Scientist: Which surface of the target, a putative phage metallopeptidase domain-containing protein, does this nanobody cover? Here are the sequences.

Target: MPIKYYEAPDVKRRVDRIIHQLDLAHISPQLVYCCRSRGSKSRYVVARIHGRRRIWQEVLNLPPAYVIEVISERYDRLAEVDQEKTLIHELLHIPKGFAGGFRPHKGYVTREIVERLYTKLQRNKPGNL

Starting nanobody: QVQLQESGGGLVQAGGSLRLSCAASGRTDNIAVMAWFRQTPGKEREFVAAIIWRFNVALYADSVKGRLTISRGNAKNTVSLQMNVLKPDDTAVYYCAAVRETPTRVSAYWGQGTQVTVSS

This is the structural model for those sequences.
Amino acid sequence: MPIKYYEAPDVKRRVDRIIHQLDLAHISPQLVYCCRSRGSKSRYVVARIHGRRRIWQEVLNLPPAYVIEVISERYDRLAEVDQEKTLIHELLHIPKGFAGGFRPHKGYVTREIVERLYTKLQRNKPGNL
Amino acid sequence: QVQLQESGGGLVQAGGSLRLSCAASGRTDNIAVMAWFRQTPGKEREFVAAIIWRFNVALYADSVKGRLTISRGNAKNTVSLQMNVLKPDDTAVYYCAAVRETPTRVSAYWGQGTQVTVSS
């Protein structure tokens, strides 16, 4: 069964809000793209980040970009809390230089860091009183 | 190994619309990106728009965002550029480009270009 990809404007809106509310100043929202997939054979993966496509920069001199993919079969079943934590997790992989590559899980993308940032996000939400 | 054929260029009044098309032929398996660039005399070729084929994600240069739309065409390995609210500054030769990516090789291919002229 082939994997199909779709636009994800809802995910994009959420990602843009998270970048703003957590003040992730190293991330340019206009260079972060979002999509959905269906038909993934992975049993455990909820989302992936694809970044710095060398084929674009090396052969066509395209601008750098990161693509956050949510796997709809798993992501859509999550409660909103876990959806937001998932997106925070993917955004943490983007290095401060925004130059491509990924920050590793150890030291940068941990449950403890995601939980702290989620708590910060809740304090900064406009409608959360 | 990949041939690209642009079509749809021409003369149009400012404020008008054009739709460019590009069809890939030859070794079209593993096309990873299809894109549009443009060039005016005396300037470097500039990026306009691209589709990342695997994800169907469209990227745009800031100068064209909201006016130009890249999409996959109806035919296999075809990309379109819908150009709306055209300005004299959009006058250029528009080039289709493609990236073919296999595990061992990444190659770029270019079309011959199609002229777009926007009169004031």

Colleague: It covers a largely hydrophobic helix and the neighbouring strands. All structures and binding effects here are computed predictions, not laboratory measurements. Numbering runs sequentially along each chain rather than following an antibody scheme.

Scientist: Each round mutates the baseline, the best design so far. What does I52N in CDR2 do?

Colleague: It underperforms in silico and is dropped. Isoleucine lies against target W56, whereas the asparagine variant cannot be placed reliably. A polar amide is probably a poor substitute for hydrocarbon beside that ring.

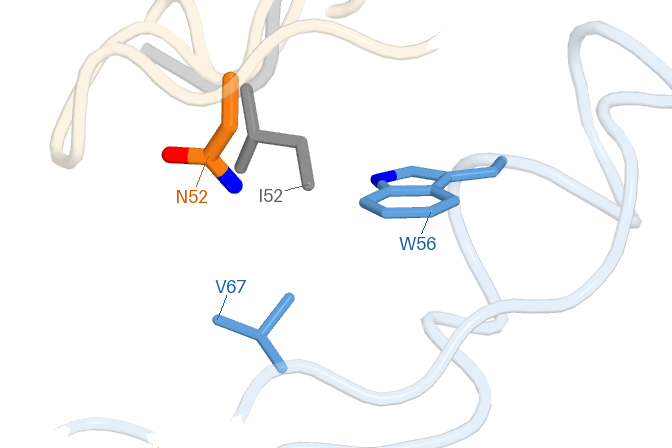
I52N overlaid on the earlier pose near target W56 and V67, with the old side chain gray, the new one orange and target residues blue. The close-ups each come from a single predicted structure, whose polar contacts are dashed; some don't hold up in repeat predictions, and the text doesn't count them.

Scientist: And A108V, in CDR3?

Colleague: Predicted affinity is higher, making this the baseline. Alanine touches target V59 and L60, valine only V59. Elsewhere, binder V33 gains target I55, binder V106 gains target R54, and binder E101 switches its salt bridge from target R53 to R52. Binder F47 loses target P63, and binder A97 loses target L60. The branched side chain may reseat the nanobody favorably on the helix.

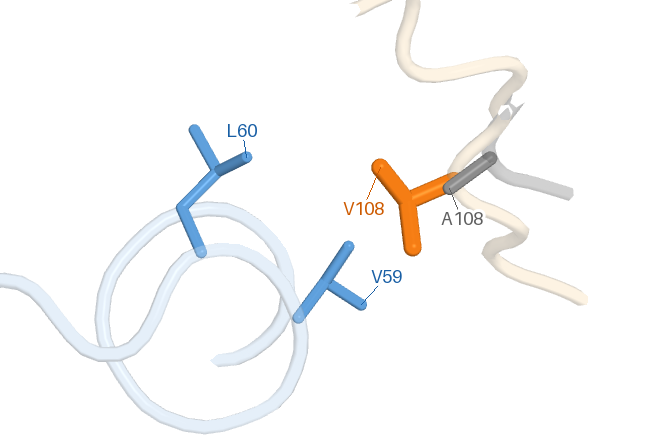
A108V beside target V59 and L60.

Scientist: How does F55M in CDR2 fare?

Colleague: The modelled interaction gets weaker, so phenylalanine stays. Its ring sits among target Y5, C35, H50 and V67 on the strands. Methionine yields no dependable arrangement, perhaps because it is too flexible for this patch.

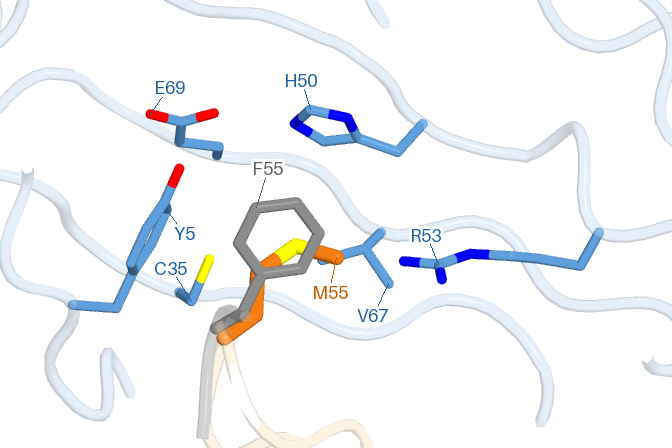
F55M among target Y5, C35, H50, R53, V67 and E69.

Scientist: What about its neighbour in the binder, R54K?

Colleague: Predicted affinity is about the same, and the baseline stands. Arginine both touches and hydrogen-bonds to target Y5. Lysine keeps the contact without the bond, suggesting that the bond adds little.

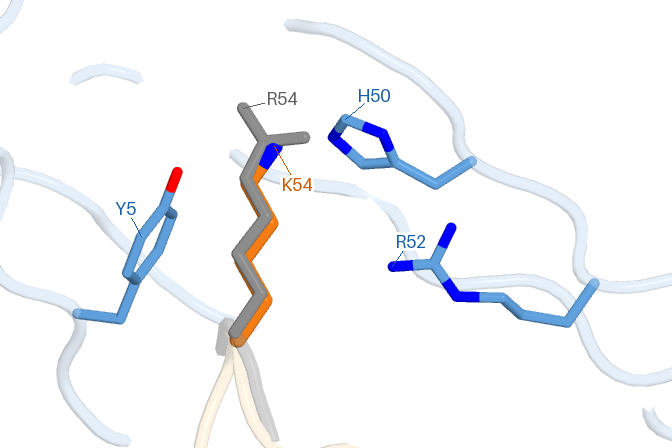
Binder R54K near target Y5, H50 and R52.

Scientist: Suppose CDR2 and CDR3 change together, with R54L/V106I?

Colleague: The pair outperforms the baseline in silico, and both carry forward. Leucine meets target Y5 without a hydrogen bond, while isoleucine keeps valine's partners, target R54, I55 and V59. Binder A50 also gains target W56. Isoleucine may fill the space along the helix better, but neither mutation can be credited alone.

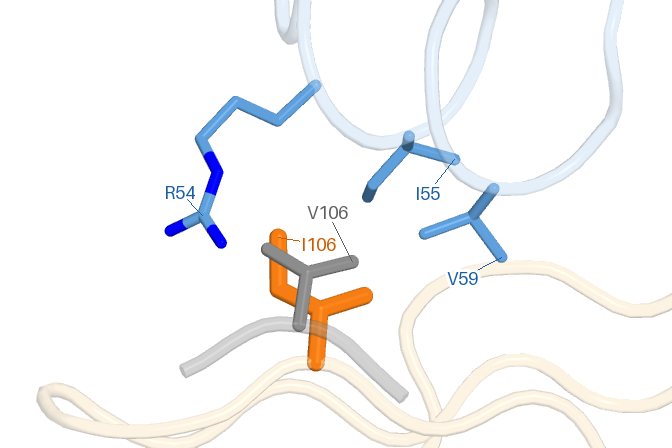
V106I beside target R54, I55 and V59.

Scientist: Back in CDR2, what comes of F55L?

Colleague: The modelled interaction gets stronger, so leucine is kept. It retains target Y5, H50 and V67 but gives up C35. Binder V57 picks up target V67, and binder L54 slips away from target Y5. Given methionine's result on an earlier baseline, hydrophobicity alone seems insufficient, and a compact, branched shape may matter.

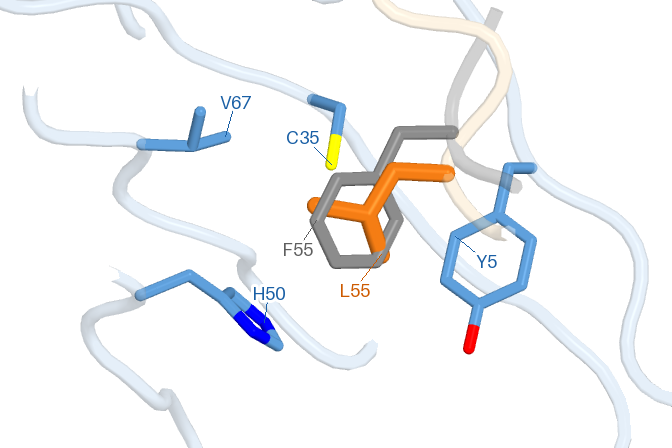
F55L among target Y5, C35, H50 and V67.

Scientist: And L59F, further along CDR2?

Colleague: Predicted affinity is far lower, and the mutation is discarded. Phenylalanine keeps leucine's contacts with target Y33 and W56 and adds A65, while binder L54 and E101 gain target Y5 and I55, respectively. These contacts don't explain the loss, though a rigid ring may fit awkwardly.

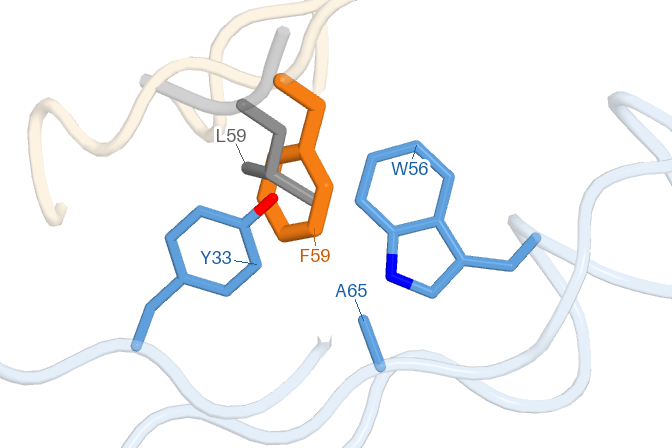
L59F beside target Y33, W56 and A65.

Scientist: What happens with V108G in CDR3?

Colleague: It underperforms badly in silico, so valine remains. Valine rests against target V59, but the glycine variant has no trustworthy placement. Removing the side chain probably sacrifices that contact and loosens the loop.

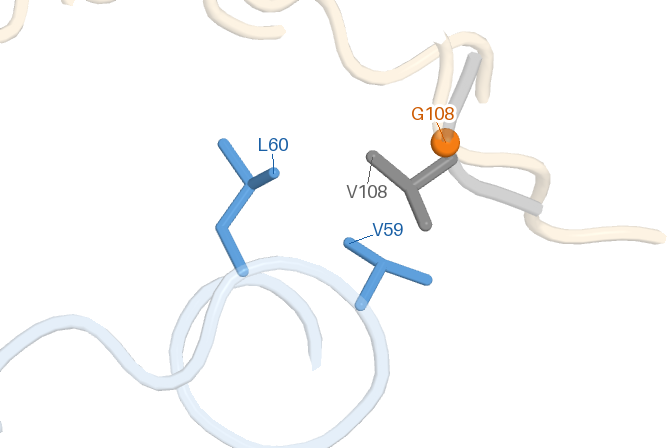
V108G near target V59 and L60.

Scientist: How about E101M/I106W, both in CDR3?

Colleague: The modelled interaction gets much weaker, and neither is kept. In the baseline, glutamate forms a salt bridge with target R52, and isoleucine lies along target R54, I55 and V59. The variant's position is uncertain. Lost charge, tryptophan's bulk or both could be responsible.

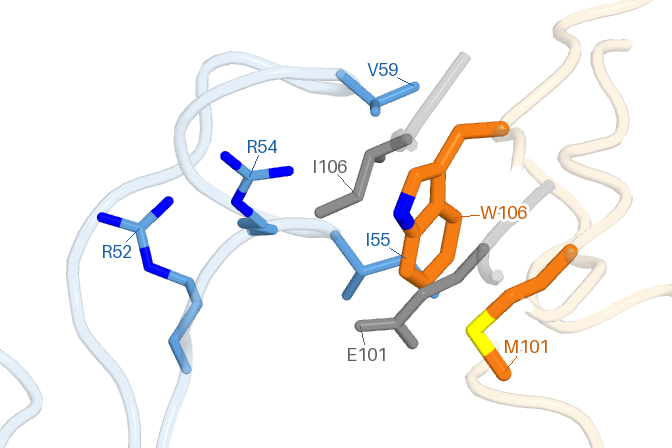
E101M/I106W with target R52, R54, I55 and V59.

Scientist: Turning to CDR1, what does V33F do?

Colleague: It lowers predicted affinity sharply, leaving the baseline as it is. Valine nestles against target I55 and W56, while phenylalanine gives no convincing complex. There may be too little room for a ring against the helix.

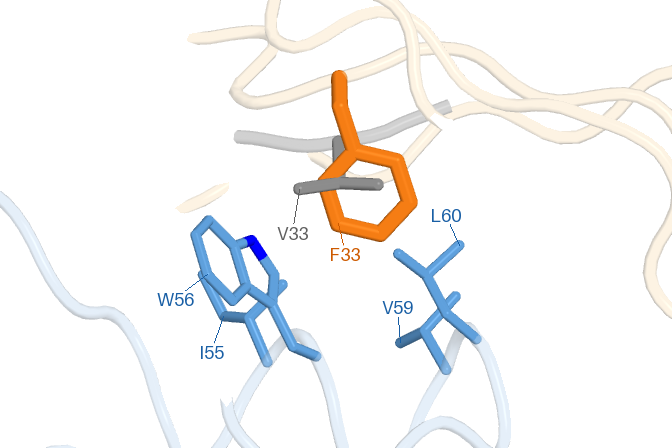
V33F near target I55, W56, V59 and L60.

Scientist: What about L59R in CDR2?

Colleague: It outperforms the baseline in silico and replaces it. Arginine keeps target Y33 and W56, adds L62 and A65, and hydrogen-bonds to the backbone of target P63. Binder I52 also gains target R52. Arginine's flexible stem presumably does leucine's job, while its tip supplies a bond that neither leucine nor phenylalanine can.

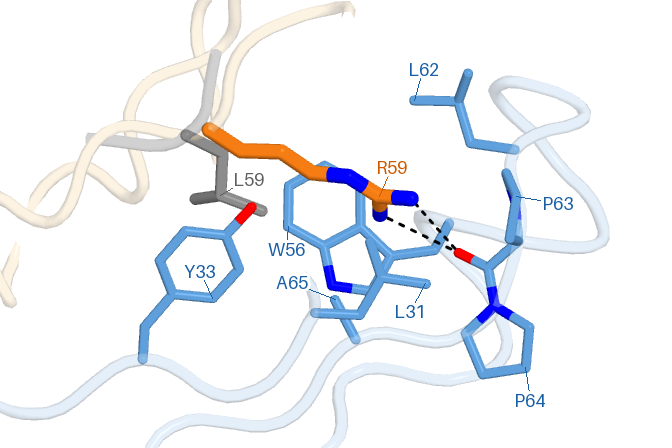
L59R among target L31, Y33, W56, L62, P63, P64 and A65.

Scientist: And a round with I106E in CDR3?

Colleague: Predicted affinity is much lower, so isoleucine stays. It covers target R54, I55 and V59, whereas the glutamate variant cannot be positioned with confidence. Despite the nearby arginine, pressing a charge against hydrophobic residues is probably costly.

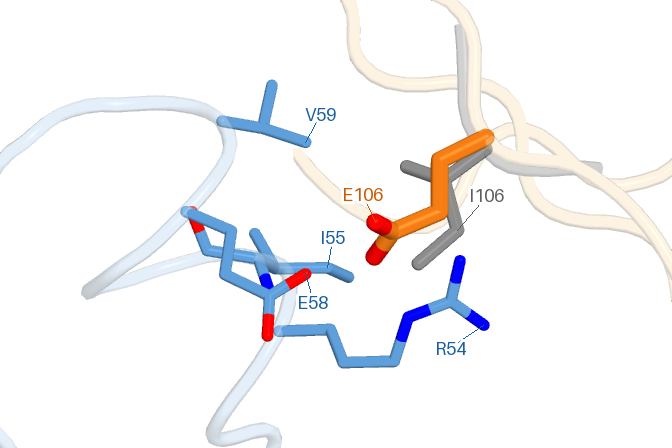
I106E overlaid on the earlier pose, with target R54, I55, E58 and V59.

Scientist: How does E101D, in the same loop, turn out?

Colleague: It underperforms by a wide margin in silico and is dropped. In this baseline, glutamate only grazes target I55. Aspartate forms a salt bridge with target R52, but the nanobody shifts, binder I52 loses target R52, and binder R59 loses target A65. The shorter side chain may make its bridge at the expense of the overall fit.

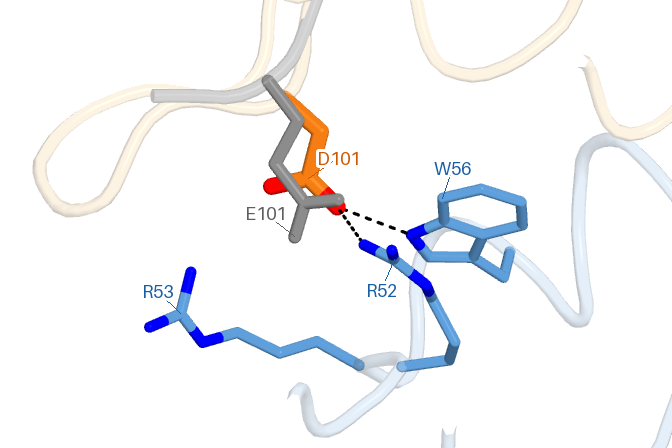
E101D with target R52, R53 and W56, the old binder overlaid on the new pose.

Scientist: What does T104R, also in CDR3, do?

Colleague: The modelled interaction is essentially unchanged, and threonine is retained. Neither side chain makes a consistent contact with the target, which probably explains the indifference.

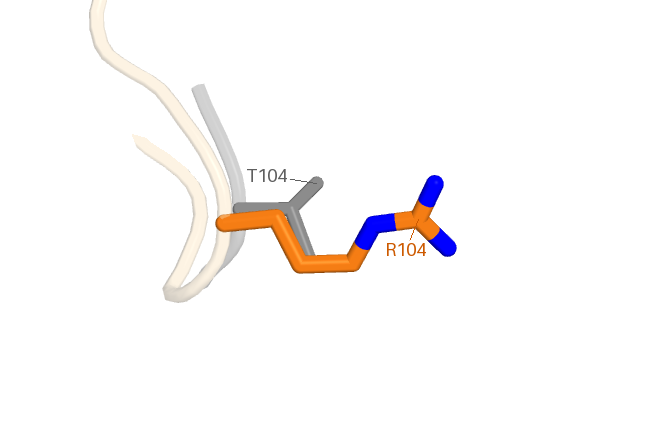
T104R, with no target residue close enough to be drawn.

Scientist: And L54K in CDR2?

Colleague: Predicted affinity holds about level, so leucine stays. It only brushes target Y5, and lysine makes fuller contact to no evident benefit. Together with R54K, this suggests a tolerant position.

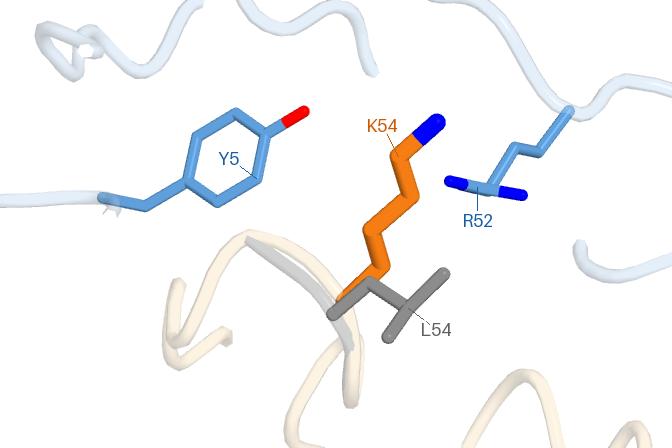
L54K near target Y5 and R52.

Scientist: Which design comes out best overall?

Colleague: The one carrying R54L/F55L/L59R/V106I/A108V. It far outperforms the starting nanobody in silico, and its interface is predicted with confidence.

Final nanobody: QVQLQESGGGLVQAGGSLRLSCAASGRTDNIAVMAWFRQTPGKEREFVAAIIWLLNVARYADSVKGRLTISRGNAKNTVSLQMNVLKPDDTAVYYCAAVRETPTRISVYWGQGTQVTVSS

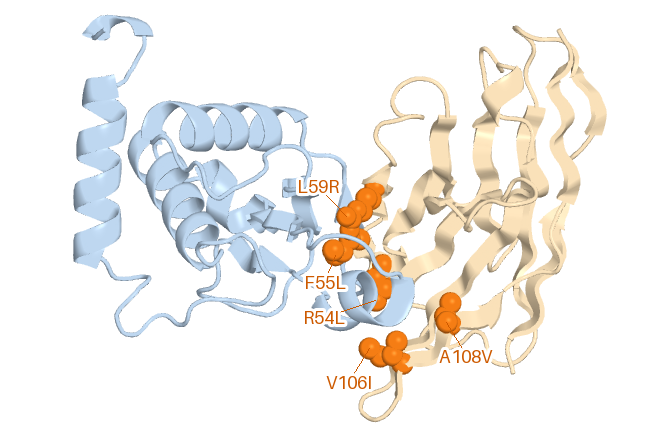
The final complex, with the target pale blue, the binder pale orange and side chains that differ from the start as orange spheres.

Scientist: So what does this target want from a binder?

Colleague: The predictions favor moderately sized aliphatic side chains against the helix: binder V33 and I52 at target W56, and binder I106 and V108 at target V59. Binder F37, F47, A50 and V99 complete that hydrophobic face, though no round varies them. On the strands, the predictions favor leucine at binder position 55, alongside binder V57. At binder position 59 they favor arginine, which combines packing with a backbone hydrogen bond.

Binder positions 54 and 104 appear tolerant. Elsewhere in the binder, the predictions argue against phenylalanine at 33 or 59, asparagine at 52, methionine at 55, glutamate at 106, glycine at 108 and the E101M/I106W pair. They also favor glutamate over aspartate at 101, where a new salt bridge seems not to be worth disturbing the surrounding fit.